The starting design is a nanobody modelled against a bacterial glycine cleavage system H protein. All structures and binding effects here are predicted by computer, with nothing measured.

Target: MPDPKDLKFTESHEWISPDGTVGISDHAQKEITDVVFVELPAQGTELARGKEAATIESVKAAFPIYAPCSGKVSAVNGQVNADPAVVNRSPYGEGWLFKIAMSDPRERDGLMTHGQYQEFLLSEAKH

Starting design: QVQLQESGGGLVQAGGSLRLSCAASGRTFSIKIMGWFRKAPGKEREFVAAIISSSGRIYYADSVKGRFAFSRDNAKNTVYLQMNSLKPEDTAVYYCVASAPPTDSDPLGGFKRYWGQGTQVTVSS

Folding the sequences together gives this model.
């Protein structure tokens, strides 16, 4: 299970690990509330950074999930489809969504660290 | 692999009730989530209600909570949506949906969502 300090974060609340595993932050799962469906990308799909890659459906609404980095989908998390609440219970662990075989790993280097993301959340809360 | 057939839609006056049914066939043992979505003209598709097979837990959208009741008959592989106190805003095509794991013919694919053809619900004022 990745350590949050090894994760990189987007302004749209996705995280990506060094091995390309993608999920949503603890902040995001709290805002989304109870997750009931997740539409994951098909394995083998080419993703472009910043484009919609998945959809989370909650009791509240549908939420797009954007690719944090470009690359090919190498794995998807079937547990999320069998028990979507795992996204709520373990957003940094068992609740991961898909893995990207990153075509340009330097894109990840440009994302926020966990500390920068926490500062981003504080600045966003003032709005 | 999974086929879904809705029934029970129709025209009803505001304050009335309808009961939707969705019968599943095919690889029904593989269904992990079963539920209802709706689509009104000019609006995005909206979650209505679902059951998680593993826990038996039922979820409702806030807009229908307290008015709609979801139920399941496992013997018939059928789910129901009892819609009470209907409002004109509930007018939509209601779709049954099921989520199931990949088939043998696509073992590396993601989970699939199977959709019914939809049933029209029209609530007149």

Numbering runs sequentially along each chain, without an antibody scheme. The binder's I33, F37, F47, A50, V97, S99 and R113 gather around the target's F37, on a strand. Binder Y59 lies against target D34, V36 and V59, while binder K32, I52 and F111 meet a helical stretch from G78 to P84. Binder R45 and R113 form salt bridges to target E57, and R113 also to E39.

Substitutions are always in the binder. Each mutant is compared with the template, the best design so far.

Does I33V with Y59K weaken binding?

Result: Yes, it is predicted to be far weaker, with no reliable pose. In CDR1, I33 packs against target F37 and P84, and valine shortens it. In CDR2, lysine replaces the ring that covers target D34, V36 and V59. A flexible, charged chain may cover those valines poorly, though neither substitution is tested alone.

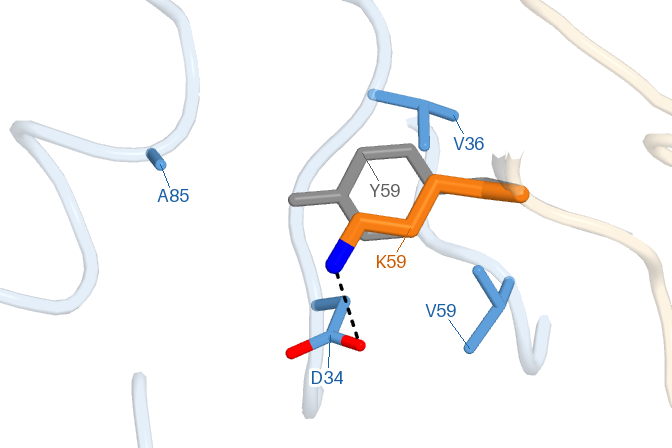
Y59K beside target D34, V36 and V59, with the old side chain gray, the new one orange and target residues blue. Throughout, dashed lines are the polar contacts of just the one model drawn; the text goes by what most predictions agree on, which may be fewer bonds.

Suppose S54M, L108S and F111Y are present. Is this a poorer binder?

Result: Yes, a much poorer one in the prediction. S54 in CDR2 only grazes target A82, as L108 in CDR3 does target Q43, while F111 rests on target G78, N81 and A82. The mutant has no dependable pose, so the contacts cannot identify a culprit.

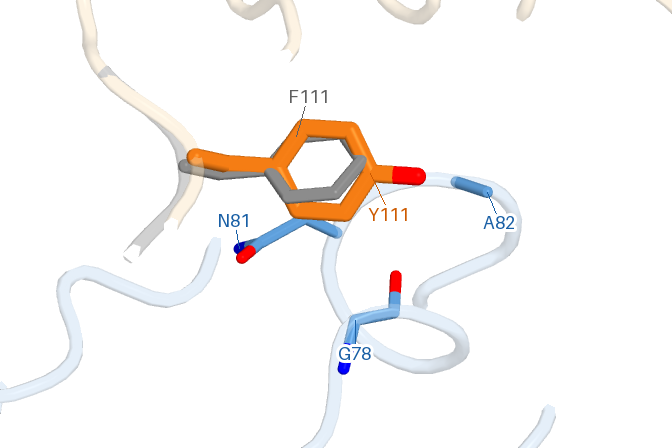
F111Y near target G78, N81 and A82, with the mutant laid onto the template's pose.

Would you expect S99G with F111V to bind more tightly or more loosely?

Result: Far more loosely, by prediction, and without a settled pose. These CDR3 substitutions remove the side chain touching target F37 and the ring lying on target G78, N81 and A82. Lost packing and a floppier loop are plausible causes.

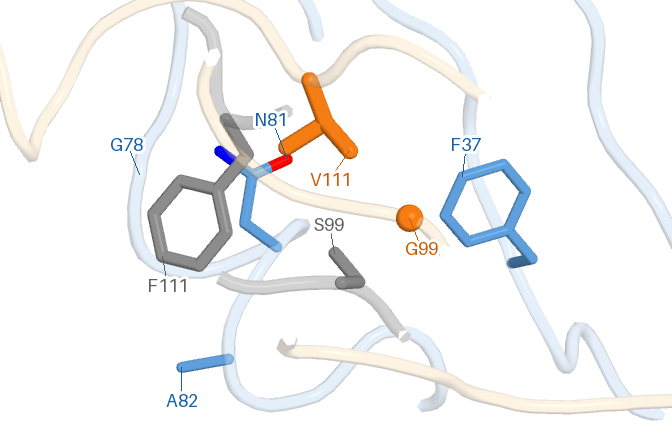
F111V and S99G with target F37, G78, N81 and A82.

What is the call on I33L, L108T and F111Y: keep, cut or indifferent?

Result: Cut; computed binding worsens sharply. Leucine moves the branch point of the side chain on target F37 and P84, threonine adds polarity near target Q43, and tyrosine adds a hydroxyl by the target's helix. No trustworthy pose emerges to show which matters.

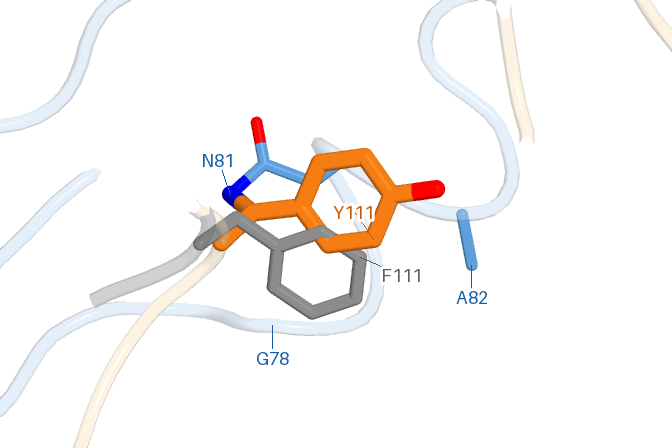
F111Y beside target G78, N81 and A82.

Is there any binding penalty from I33V with V97T?

Result: Yes, a large predicted penalty, and the pose is uncertain. Both original residues pack on target F37. Threonine keeps valine's shape at the base of CDR3 but swaps a methyl for a hydroxyl, which may be costly to bury against that ring.

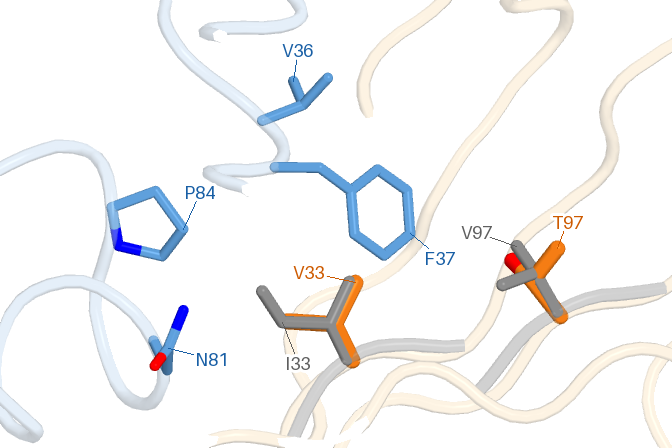
I33V and V97T near target V36, F37 and P84, with the mutant laid onto the template's pose.

Do I33Y, Y59F and R113F make a weaker binder?

Result: Yes, far weaker as modelled, with no convincing pose. Position 33 gains bulk against target F37 and P84, and position 59 loses its hydroxyl. Phenylalanine at 113 in CDR3 cannot keep arginine's salt bridges to target E39 and E57, a likely contributor.

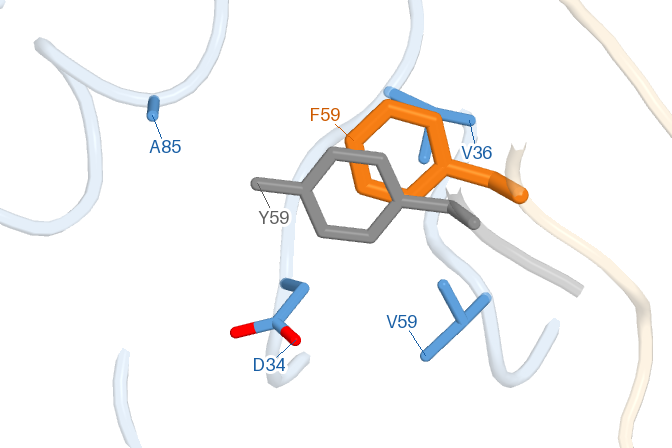
Y59F among target D34, V36, V59 and A85.

Suppose the binder carries I33D, L108Y and R113K. Does it bind less well?

Result: Yes, much less well by computation, and it cannot be placed reliably. Lysine keeps the charge facing target E39 and E57, and tyrosine enlarges a marginal contact with target Q43. Aspartate seems the harshest change, bringing a charge to the nonpolar target F37 and P84.

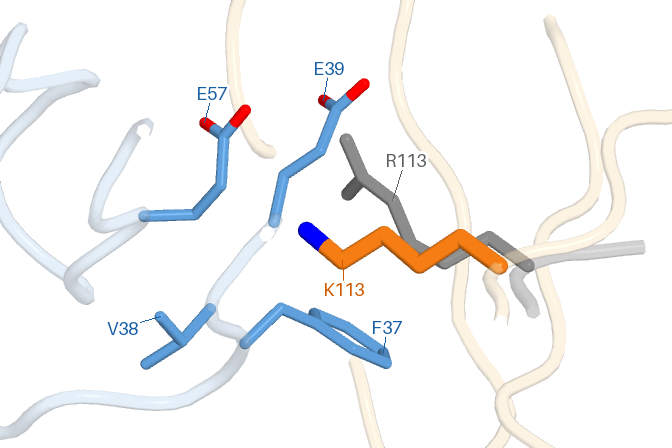
R113K beside target F37, E39 and E57.

Would I33R, D106N and G110E tighten or loosen binding?

Result: They are predicted to loosen it greatly, leaving no clear pose. In CDR3, D106 has no lasting target contact and G110 just brushes target V76. Arginine at 33 and glutamate at 110 both bring bulk and charge toward nonpolar surfaces, which may explain the loss.

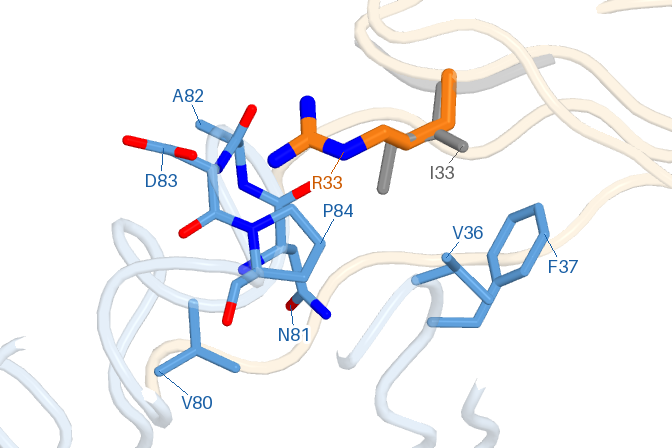
I33R near target F37, N81 and P84, with the mutant laid onto the template's pose.

Keep, cut or indifferent: I33V with L108N?

Result: Keep; predicted binding improves, and this becomes the template. V33 still packs on target F37 and P84, although binder F47 loses contact with target F37. Where L108 only skimmed target Q43, N108 makes a backbone-to-backbone hydrogen bond with it, so asparagine may help through loop shape. Valine is evidently tolerated here, which shifts suspicion to Y59K and V97T in the earlier mutants containing it.

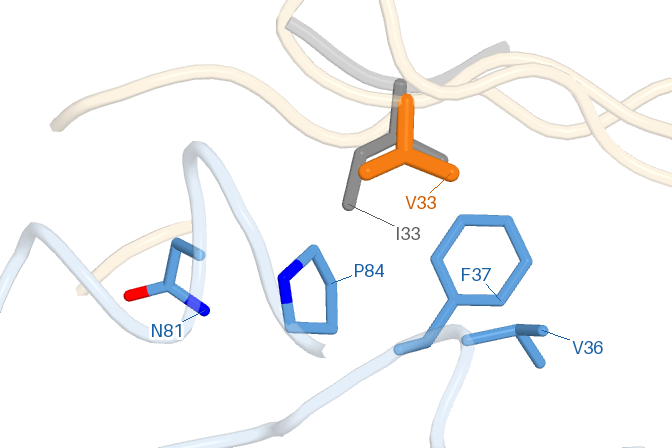
I33V with target V36, F37, N81 and P84.

Do P102L, G110P and F111Y carry any binding penalty?

Result: None; they bring a large predicted bonus, and this mutant becomes the template. G110 merely brushed target P41 and A42, whereas P110 packs on target Q43 and V76. F111 packed only on target N81 in the previous template, whereas Y111 also covers G78 and A82. Position 102, also in CDR3, has no lasting contact before or after.

Elsewhere, binder F47 regains target F37, binder R57 forms a salt bridge with target D34, and the N108 backbone bonds to that of target G78. Proline may stiffen CDR3 in a useful shape, but the credit is shared. F111Y also appears in mutants that fare badly, so context seems to matter.

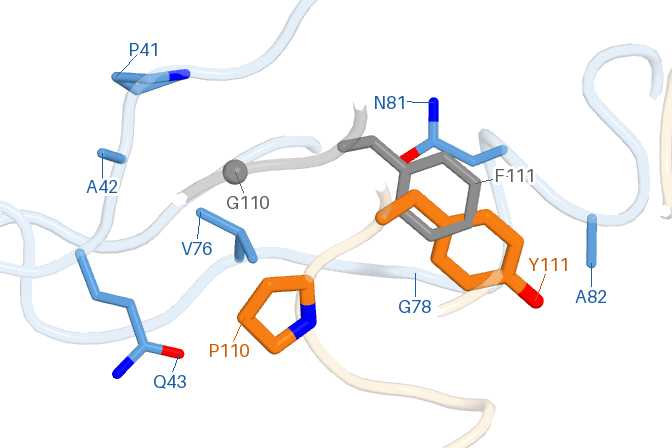
F111Y and G110P with target Q43, V76, G78, N81 and A82.

Do V33F, Y59T and V97I weaken binding?

Result: Yes, severely in the prediction, with no credible pose. Larger side chains at 33 and 97 may crowd target F37, while threonine is probably too short to replace tyrosine across target D34, V36 and V59.

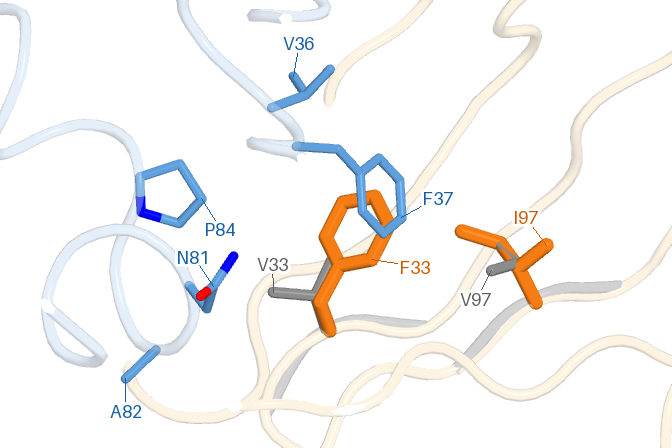
V33F and V97I around target F37 and P84, with the mutant laid onto the template's pose.

Suppose K32G and Y111R are introduced. Is the binder poorer?

Result: Yes, it is expected to be far poorer, and its pose is unresolved. Glycine removes the CDR1 side chain touching target A82, and arginine replaces the ring on target G78, N81 and A82. Together they probably undermine the packing along this helix.

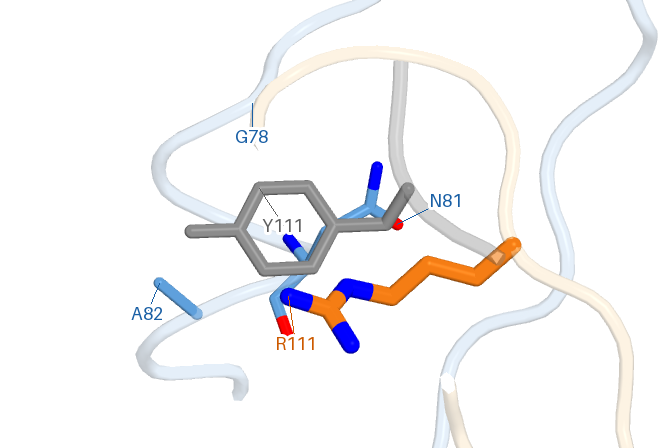
Y111R beside target G78, N81 and A82.

Would A50L with Y59P bind more tightly or more loosely?

Result: Far more loosely, as modelled. In CDR2, L50 adds target V36 to alanine's contact with target F37, but P59 keeps only V36, giving up target D34 and V59. Binder F47 loses target F37, and binder R113 gains packing on target E39 but loses its salt bridge to E57. The extra bulk at 50 apparently cannot offset these losses, and may cause some.

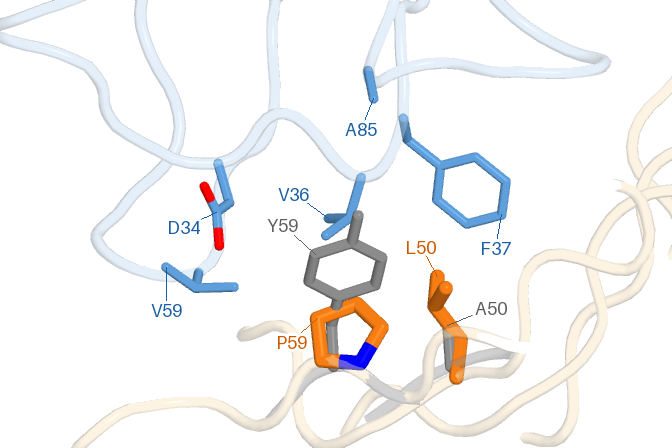
Y59P and A50L with target D34, V36, F37 and V59.

What is the call on S99T with P107S: keep, cut or indifferent?

Result: Cut; predicted binding worsens. S99 only grazes target F37 and N81 in this template, while T99 packs on F37. S107 lightly touches target G78, as proline did, and also Q79, to which binder N108 gains a hydrogen bond. These gains do not explain the decline; losing proline may loosen CDR3.

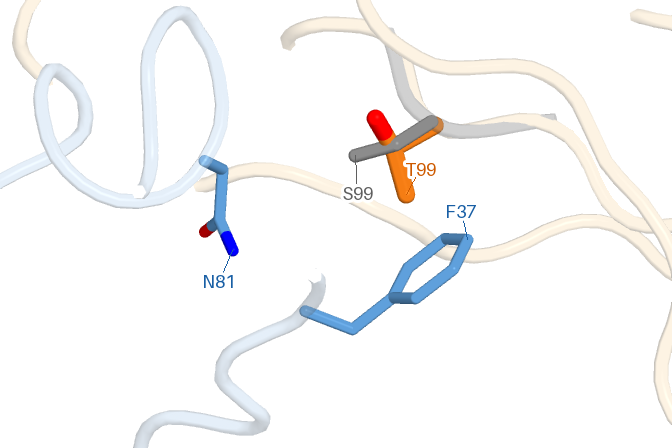
S99T beside target F37 and N81.

Is there a binding penalty from S99H with R113K?

Result: Yes, a computed penalty. H99 packs on target F37 and N81, which serine scarcely reaches. K113 retains packing on target F37 and the salt bridge to E39, and now packs on E39 too, but loses E57, which pairs with binder R45 instead. Binder R57 loses its bridge to target D34, binder G109 its backbone bond to target G78, and binder Y111 its contact with target A82. The scattered losses suggest that the binder shifts slightly.

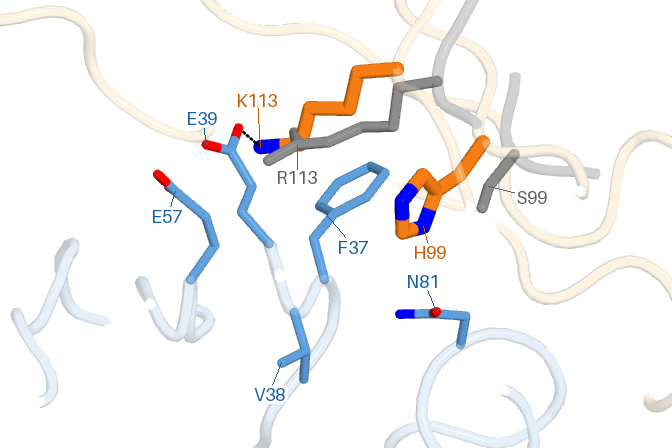
R113K and S99H with target F37, E39, E57 and N81.

Do A50R, Y59P and V97I make a weaker binder?

Result: Yes, far weaker by prediction, with no dependable pose. Arginine and isoleucine add bulk beside target F37, arginine with a charge. Proline removes the ring covering target D34, V36 and V59 and may distort the binder's strand.

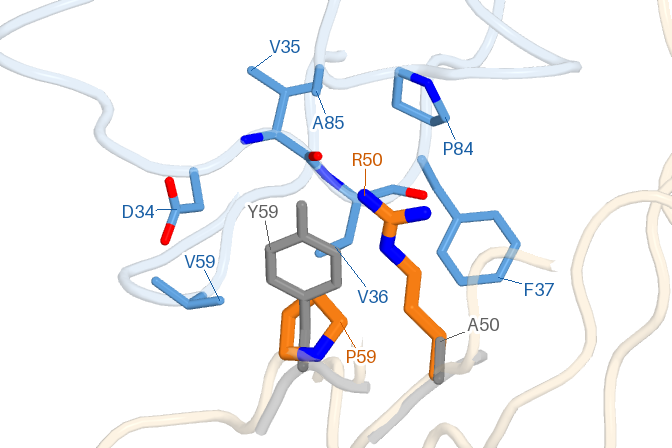
A50R and Y59P near target D34, V36, F37 and V59, with the mutant laid onto the template's pose.

The best design carries I33V, P102L, L108N, G110P and F111Y. It has a confidently modelled interface and is predicted to bind far better than the start.

Final design: QVQLQESGGGLVQAGGSLRLSCAASGRTFSIKVMGWFRKAPGKEREFVAAIISSSGRIYYADSVKGRFAFSRDNAKNTVYLQMNSLKPEDTAVYYCVASAPLTDSDPNGPYKRYWGQGTQVTVSS

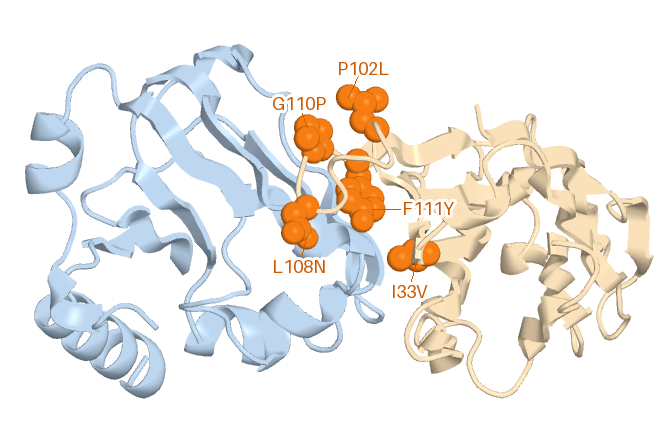
The final complex, with the target pale blue, the binder pale orange and side chains that differ from the start as orange spheres.

The predictions favor a close, largely nonpolar fit around target F37: compact binder residues V33, A50 and V97, flanked by binder F37 and F47, with S99 left small. They favor tyrosine at binder 59 across target D34, V36 and V59, and arginines at binder 57 and 113, the first facing target D34 and the second E39 and E57. Along the target's helix they favor binder K32, I52 and an aromatic ring at 111, with P110 on target Q43 and V76 and the backbone of binder N108 and G109 bonding to target G78.

They disfavor added bulk or charge around target F37, replacing binder Y59 or R113, and losing the ring at 111. Since every mutant combines substitutions, these preferences are inferred from combinations, and none is established for a single residue.